# Fitting a nanobody to a loop-rich surface of TonB

How does a binder grip a surface that mixes greasy side chains, backbone polar groups and positive charge? The first need covering, the second need hydrogen-bond partners, and the third invites an opposite charge. This is the problem a nanobody faces on the energy transducer TonB from an unclassified Hymenobacter.

Target sequence: MLQRYDYDKQKLLYFRPGPDITCHAEVSPGKWSYVHPDQPPLFVGGDATLSQYTTQLNYPQAAISRNIQGKVVVGFLIDTLGHTSNHHLVQRIGGGCDEEALRVAQLVPNQWIPARVGHRAVPVEYELPLNFRLAQP

Starting nanobody: EVQLVESGGGLVQAGGSLRLSCAASGSISRVVLQRWYRQAPGKQRELVASIFSDGDAGYVDSVKGRFTISRDNAENTLYLQMNSLKPEDTAVYYCWDYRQGGGYRYYWGQGTQVTVSS

Folding the sequences together gives this model.
Amino acid sequence: MLQRYDYDKQKLLYFRPGPDITCHAEVSPGKWSYVHPDQPPLFVGGDATLSQYTTQLNYPQAAISRNIQGKVVVGFLIDTLGHTSNHHLVQRIGGGCDEEALRVAQLVPNQWIPARVGHRAVPVEYELPLNFRLAQP
Amino acid sequence: EVQLVESGGGLVQAGGSLRLSCAASGSISRVVLQRWYRQAPGKQRELVASIFSDGDAGYVDSVKGRFTISRDNAENTLYLQMNSLKPEDTAVYYCWDYRQGGGYRYYWGQGTQVTVSS
């Protein structure tokens, strides 16, 4: 996942998903906190690989005819083995797009590097945006 | 540029044991995470076990207590000790490496067959 550039051109910005990463993680059994992880959850191959799946949306006809566009956000758990579960809608736009986003999010392979806090893999909540945009002239 | 070669598979009776090895060769880059996957005929490839470079290991429920993943950093080799084998463990077993060096790179082995007879 590529991030914004530092004026000093530090390559460390290319190893991190964002400059101030926080994760909603289960830091001890039953205890969830927003933390700065030692390692955030990462999809194997980074954003470019992940986008190969998230751009394969079937645009619903109802949404096309109503010119519904925008971002749907799907939330899910990434466990200590990098497996995903509990996929649910965090942000909706309607027109059938929400259901399609959920379908696509569930098809993303279980190829996550789990998050780590204190040298231990921990479960985290992850939010995946899926963009619905109609072609423009 | 990294090649992974599995070995140690074979035919074994239920209740038996096998030790799989995965030797890595080619460019030396920093290993981040290693895994064993398996694929039975007609099924999707599934995770079996994983281990971080510092030894933090995890297992799927179906193999916990029976399988042990481990590493030998000096020999650049990943292991899977499989005990109390069941016919359901029959599959092609693949090692998998995730490495850091000039970007995110991951590699698959070619697989080794494990067949557990009843």

Numbering is sequential along each chain, with no antibody scheme applied. All structures and binding effects here are computed rather than measured, and may be mistaken.

At the start, the binder's Leu33 lies against target Ile113, and its framework Leu47 against target Leu81 and His83. Its CDR2 loop meets the region around target Arg116, while CDR3 covers target Val44. This design is the current lead until a variant outranks it.

## 1. Ser50Phe

What does a phenyl ring at CDR2 position 50 do?

Prediction: The variant ranks lower and is dropped. Ser50 only grazes target Leu81, and with phenylalanine the binder cannot be placed reliably. A neighboring leucine might seem to welcome a ring, but there may be too little room.

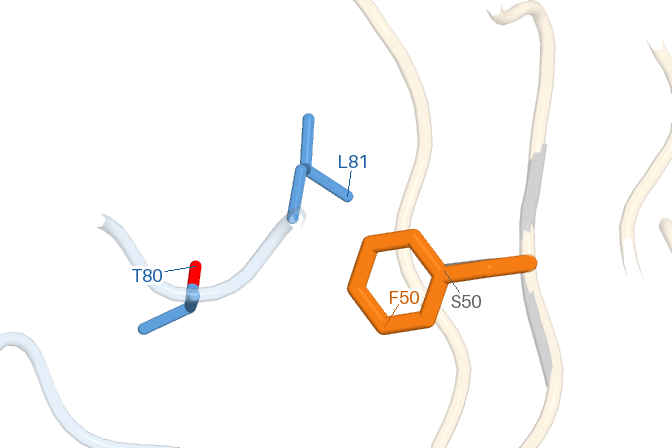
Ser50Phe overlaid on the earlier pose near target Thr80 and Leu81, with the old side chain gray, the new one orange and target residues blue. Only one of the repeated predictions is pictured each time, with dashes for its possible hydrogen bonds; the text counts only contacts that most of the models share.

## 2. Arg35Gly, Phe52Asp, Asp56Tyr, Tyr59Trp

How does the binder respond to these edits across CDR1 and CDR2?

Prediction: It is less likely to bind, by the model. In the current lead, Arg35 hydrogen-bonds to the backbone of target Leu81 and Trp112, and Phe52 rests on target Pro114 and Arg116. Asp56 forms a salt bridge with that arginine and a hydrogen bond to target Ala121's backbone, while Tyr59 skims target Leu81. The variant has no dependable binding geometry, and no single edit can be blamed.

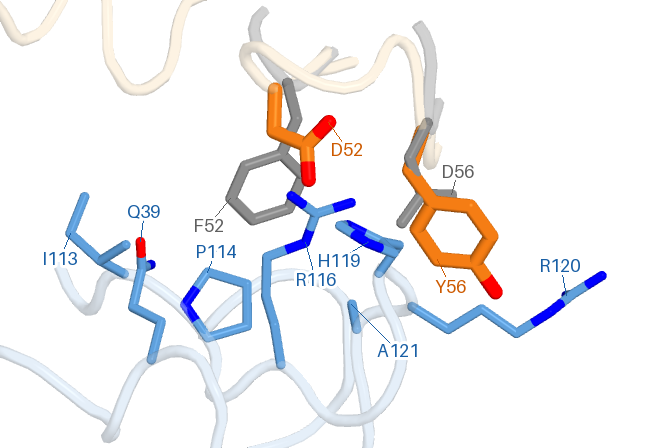
Phe52Asp and Asp56Tyr overlaid on the earlier pose near target Pro114, Arg116 and Ala121.

## 3. Phe52Tyr, Asp56Tyr, Tyr98Glu, Tyr106Val

What if CDR2 gains tyrosines while CDR3 gives some up?

Prediction: Modelled affinity is lower. The edits remove Asp56's charge and add a hydroxyl to Phe52, both beside target Arg116. They also take away the rings covering target Val44 and, for Tyr98, Ile113. Any of these could matter, since the new contacts are uncertain.

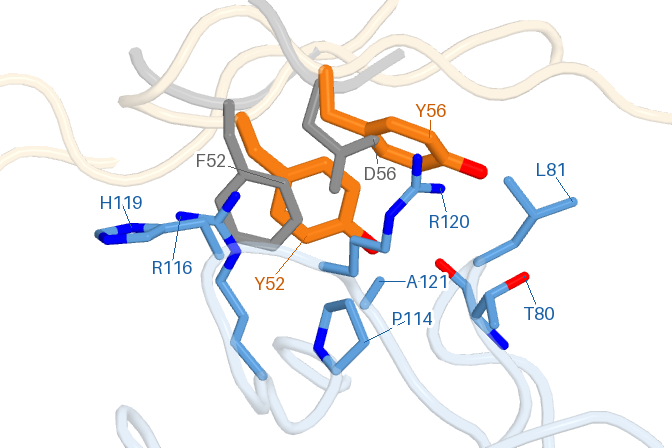
Phe52Tyr and Asp56Tyr superimposed on the earlier pose beside target Pro114, Arg116 and Ala121.

## 4. Tyr104Trp, Tyr106Trp

How do larger aromatic rings fare in CDR3?

Prediction: This design is expected to bind more weakly. Tyr104 lightly brushes target Phe15 and Leu42, and Tyr106 sits against target Val44. Tryptophans offer more nonpolar surface, yet no convincing complex emerges, perhaps because one or both fit poorly.

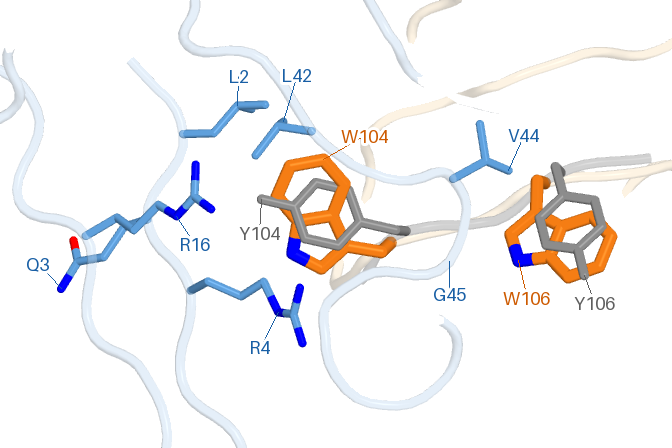
Tyr104Trp and Tyr106Trp with target residues including Arg16, Leu42 and Val44.

## 5. Arg35Lys, Tyr106Asn

What comes of exchanging bases in CDR1 and putting an amide in CDR3?

Prediction: The pair ranks lower. Lysine keeps the charge of Arg35 but lacks its flat guanidinium group, which seems suited to bridging the backbone of target Leu81 and Trp112. Tyr106's ring leaves target Val44 at the same time, and without a trustworthy structure the cause stays open.

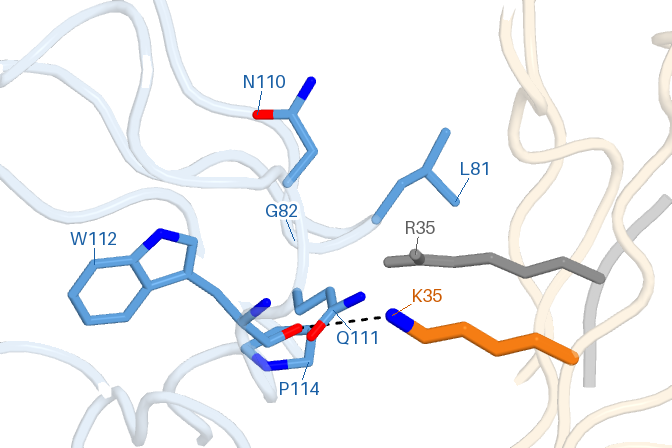
Arg35Lys near target Leu81, Gln111 and Trp112.

## 6. Trp96Val, Tyr104Val

What happens when valines replace these CDR3 aromatics?

Prediction: Binding becomes less likely, by the model, so the starting design remains the current lead. Trp96 leans on target Val44, while Tyr104 only just reaches target Phe15 and Leu42. Valine is hydrophobic but may be too short to span such gaps, though the variant's placement is unresolved.

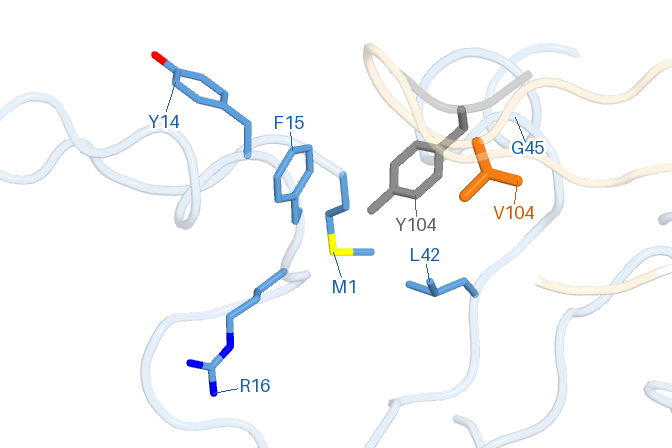
Tyr104Val mapped onto the earlier pose near target Phe15 and Leu42.

## 7. Asp56Glu, Tyr59Arg, Tyr98Phe, Gly103Asp

Where do a longer acid, new charges and a missing hydroxyl take the design?

Prediction: It ranks higher and becomes the current lead, with all four edits retained. In CDR2, Glu56 keeps the salt bridge to target Arg116 and the backbone hydrogen bond to Ala121, and now also nestles against target Arg120 and Ala121. Arg59, like the tyrosine before it, hardly meets target Leu81.

In CDR3, Phe98 holds target Ile113 but leaves Val44, and position 103 still has no lasting contact. The binder shifts, bringing its Tyr104 onto target Phe15. Glutamate's extra reach is a plausible contributor, but is not tested alone.

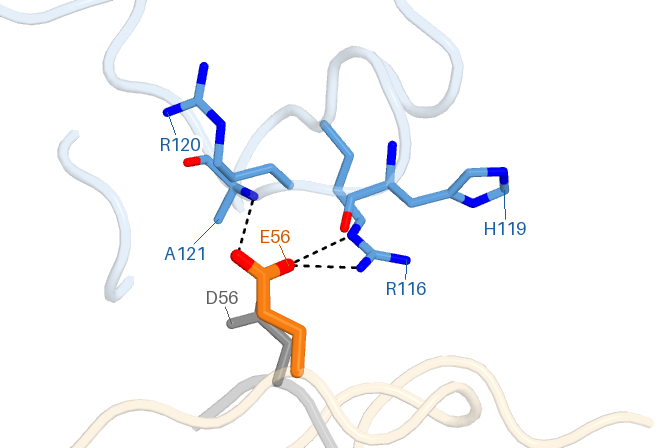
Asp56Glu with target Arg116, His119, Arg120 and Ala121.

## 8. Phe52Tyr, Gly58Asp, Phe98Arg, Gly102Asp

What does more polarity in CDR2 and CDR3 bring?

Prediction: Computed affinity is far lower, and the binder finds no clear seat. Arg98 puts a charge where phenylalanine covered target Ile113, which may be costly. The other edits alter the ring against target Pro114 and Arg116, a glycine skirting target Leu81, and Gly102, which has no steady partner. Their effects cannot be separated.

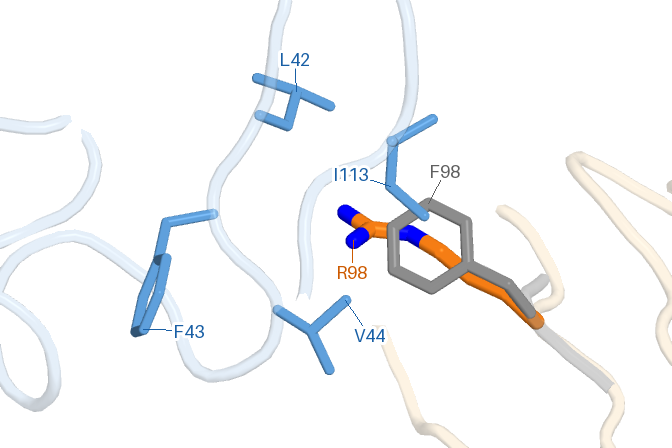
Phe98Arg overlaid on the earlier pose near target Leu42, Val44 and Ile113.

## 9. Arg35Asn, Glu56Lys

What follows from neutralizing a CDR1 charge and reversing one in CDR2?

Prediction: The variant is predicted to bind far more weakly. Lys56 would face target Arg116, probably turning a salt bridge into repulsion. Asn35 may be too short for the backbone bonds to target Leu81 and Trp112. Both ideas rest on the old contacts, as the new arrangement is uncertain.

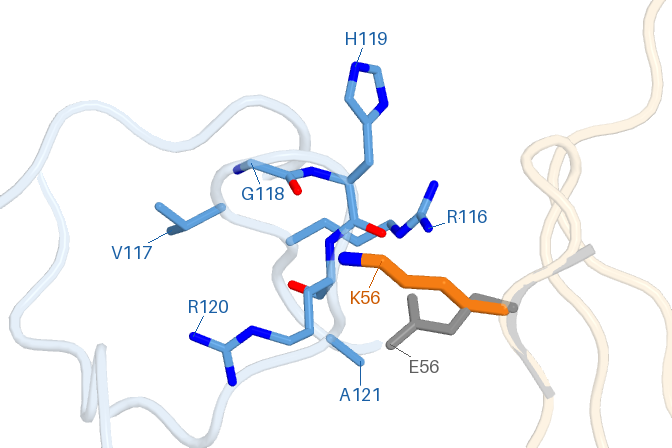
Glu56Lys superimposed on the earlier pose beside target Arg116, Arg120 and Ala121.

## 10. Arg59Tyr, Gln100Lys

How does restoring tyrosine in CDR2 combine with a lysine in CDR3?

Prediction: The design is more likely to bind, by the model, and both edits enter the current lead. Position 59 stays in glancing contact with target Leu81, and neither residue at 100 engages the target consistently. The contacts do not explain this gain.

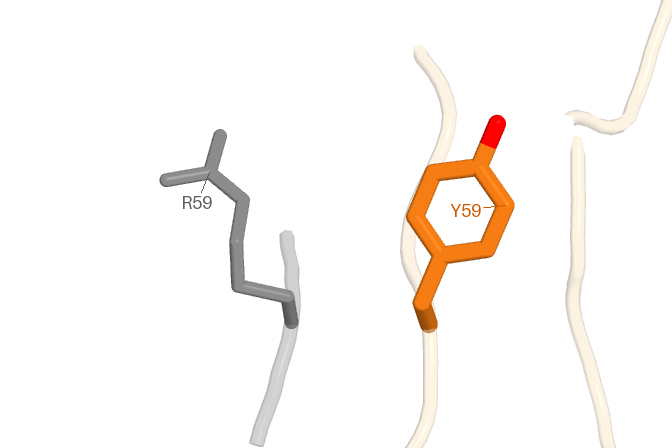
Arg59Tyr, with no target residue near enough to draw.

## 11. Tyr104Thr

What if this CDR3 residue keeps a hydroxyl but sheds its ring?

Prediction: The edit ranks lower and is set aside. In the current lead, Tyr104 lies against target Pro17 and Leu42. Threonine makes no persistent contact, and the binder moves. Because this edit comes alone, it suggests that the ring's reach and nonpolar face help hold this edge of the interface.

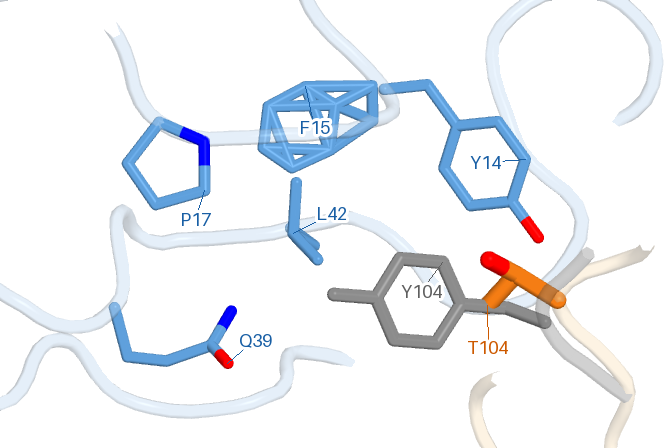
Tyr104Thr near target Phe15, Pro17 and Leu42.

## 12. Phe52Leu, Tyr106Lys

How do flexible side chains compare with rings in CDR2 and CDR3?

Prediction: Expected affinity is much lower, with no well-defined complex. Leucine lacks the flat face that Phe52 presents to target Pro114 and Arg116, and both proline and arginine commonly stack on aromatics. Lys106 also brings positive charge to a position beside target Val44. Either edit could be responsible.

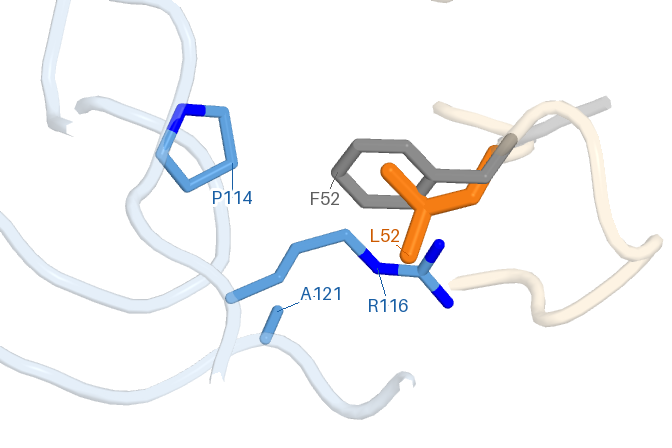
Phe52Leu mapped onto the earlier pose near target Pro114, Arg116 and Ala121.

## 13. Ser50Asp

What does a small acid do at CDR2 position 50?

Prediction: The model makes binding far less likely. Serine's slight contact with target Leu81 gives way to an unsettled interface. Burying a carboxylate near leucine would be costly, and since phenylalanine also ranks lower, this position probably suits something both small and uncharged.

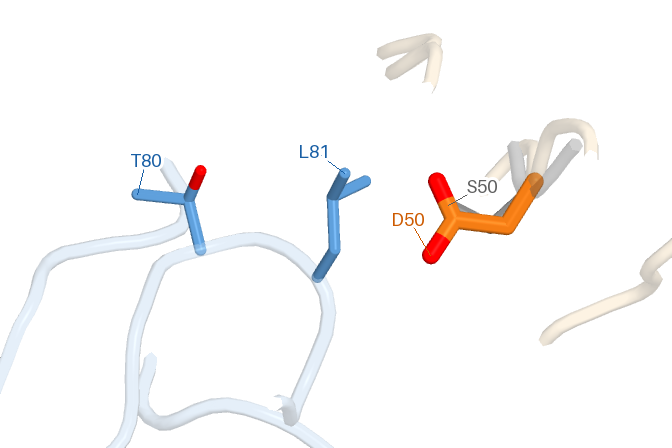
Ser50Asp beside target Thr80 and Leu81.

## 14. Asp54Lys, Arg105Phe

What results when CDR2 gains a positive charge and CDR3 loses one?

Prediction: The variant ranks far lower and cannot be positioned with confidence. Asp54 forms a salt bridge with target Arg116, which lysine would likely repel. Arg105 lies along target Leu13 and Tyr14 and hydrogen-bonds to the latter, something a phenyl ring cannot reproduce. Both losses may count.

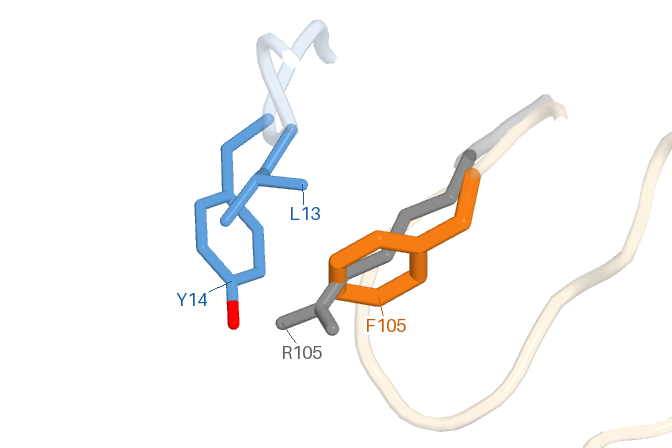
Arg105Phe overlaid on the earlier pose near target Leu13 and Tyr14.

## 15. Gly58Arg, Tyr104Met

How do arginine in CDR2 and methionine in CDR3 perform together?

Prediction: The nanobody is predicted to bind much more weakly, and its orientation is unclear. Gly58 sits at the fringe of target Leu81, where arginine may crowd the interface. Methionine may also cover target Pro17 and Leu42 less well than Tyr104's ring. The trial 10 design remains the current lead.

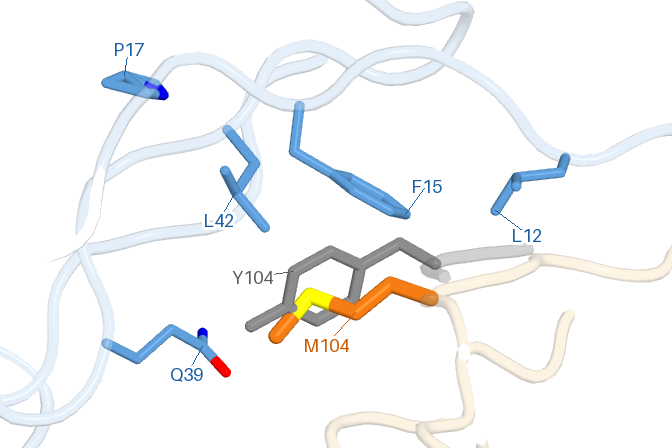
Tyr104Met with target Phe15, Pro17 and Leu42.

## 16. Tyr106Glu

What happens when an acid replaces this CDR3 tyrosine?

Prediction: Modelled affinity is higher, and the edit is kept. Glu106 still rests against target Val44, presumably through its methylene groups. The binder shifts, and its Phe98 trades target Leu42 for Val44. The gain may come from this resettling, as no salt bridge appears for the new acid. A ring is evidently dispensable here, which the earlier combined edits could not reveal.

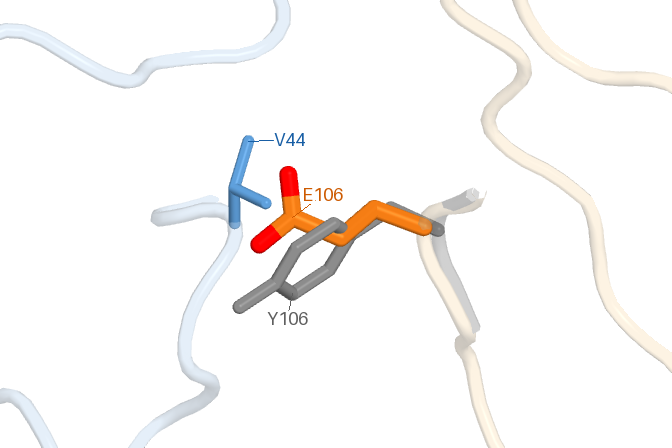
Tyr106Glu beside target Val44, with the old binder superimposed on the new pose.

## What this target wants

The best design comes from trial 16. It carries Asp56Glu, Tyr98Phe, Gln100Lys, Gly103Asp and Tyr106Glu, ranks far higher than the start, and has a confidently predicted interface.

Final nanobody: EVQLVESGGGLVQAGGSLRLSCAASGSISRVVLQRWYRQAPGKQRELVASIFSDGEAGYVDSVKGRFTISRDNAENTLYLQMNSLKPEDTAVYYCWDFRKGGDYREYWGQGTQVTVSS

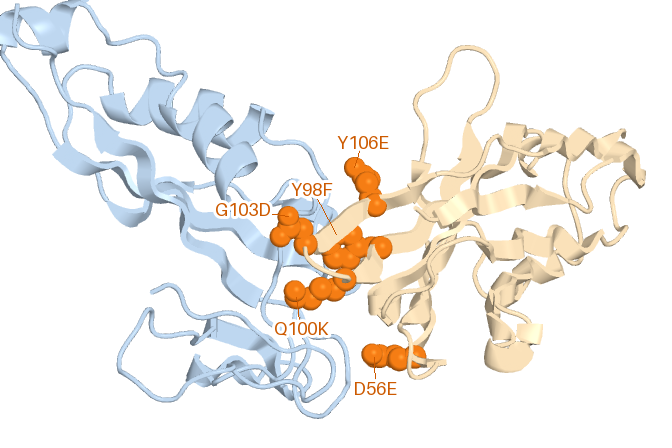
The final complex, with the target pale blue, the binder pale orange and side chains that differ from the start as orange spheres.

Around target Arg116, the predictions favor acids at binder positions 54 and 56, with Glu56 also reaching target Arg120 and Ala121, and Phe52 lying against target Pro114. They favor keeping binder Arg35 for the backbone of target Leu81 and Trp112. These preferences rest on contacts and combined edits, so their individual weights are unknown.

Over the nonpolar patches, the favored binder places Leu33 and Phe98 on target Ile113, Trp96 and Phe98 on target Val44, and Leu47 on target Leu81 and His83. Single edits give the clearest guidance: tyrosine over threonine at 104 near target Leu42, glutamate over tyrosine at 106, and a small, neutral serine at 50.

The predictions discourage bulk or negative charge at binder position 50, however minor its contact looks. More tentatively, they discourage lysine opposite target Arg116, charged residues at binder positions 58 and 98, and shortening binder Arg35 or Trp96.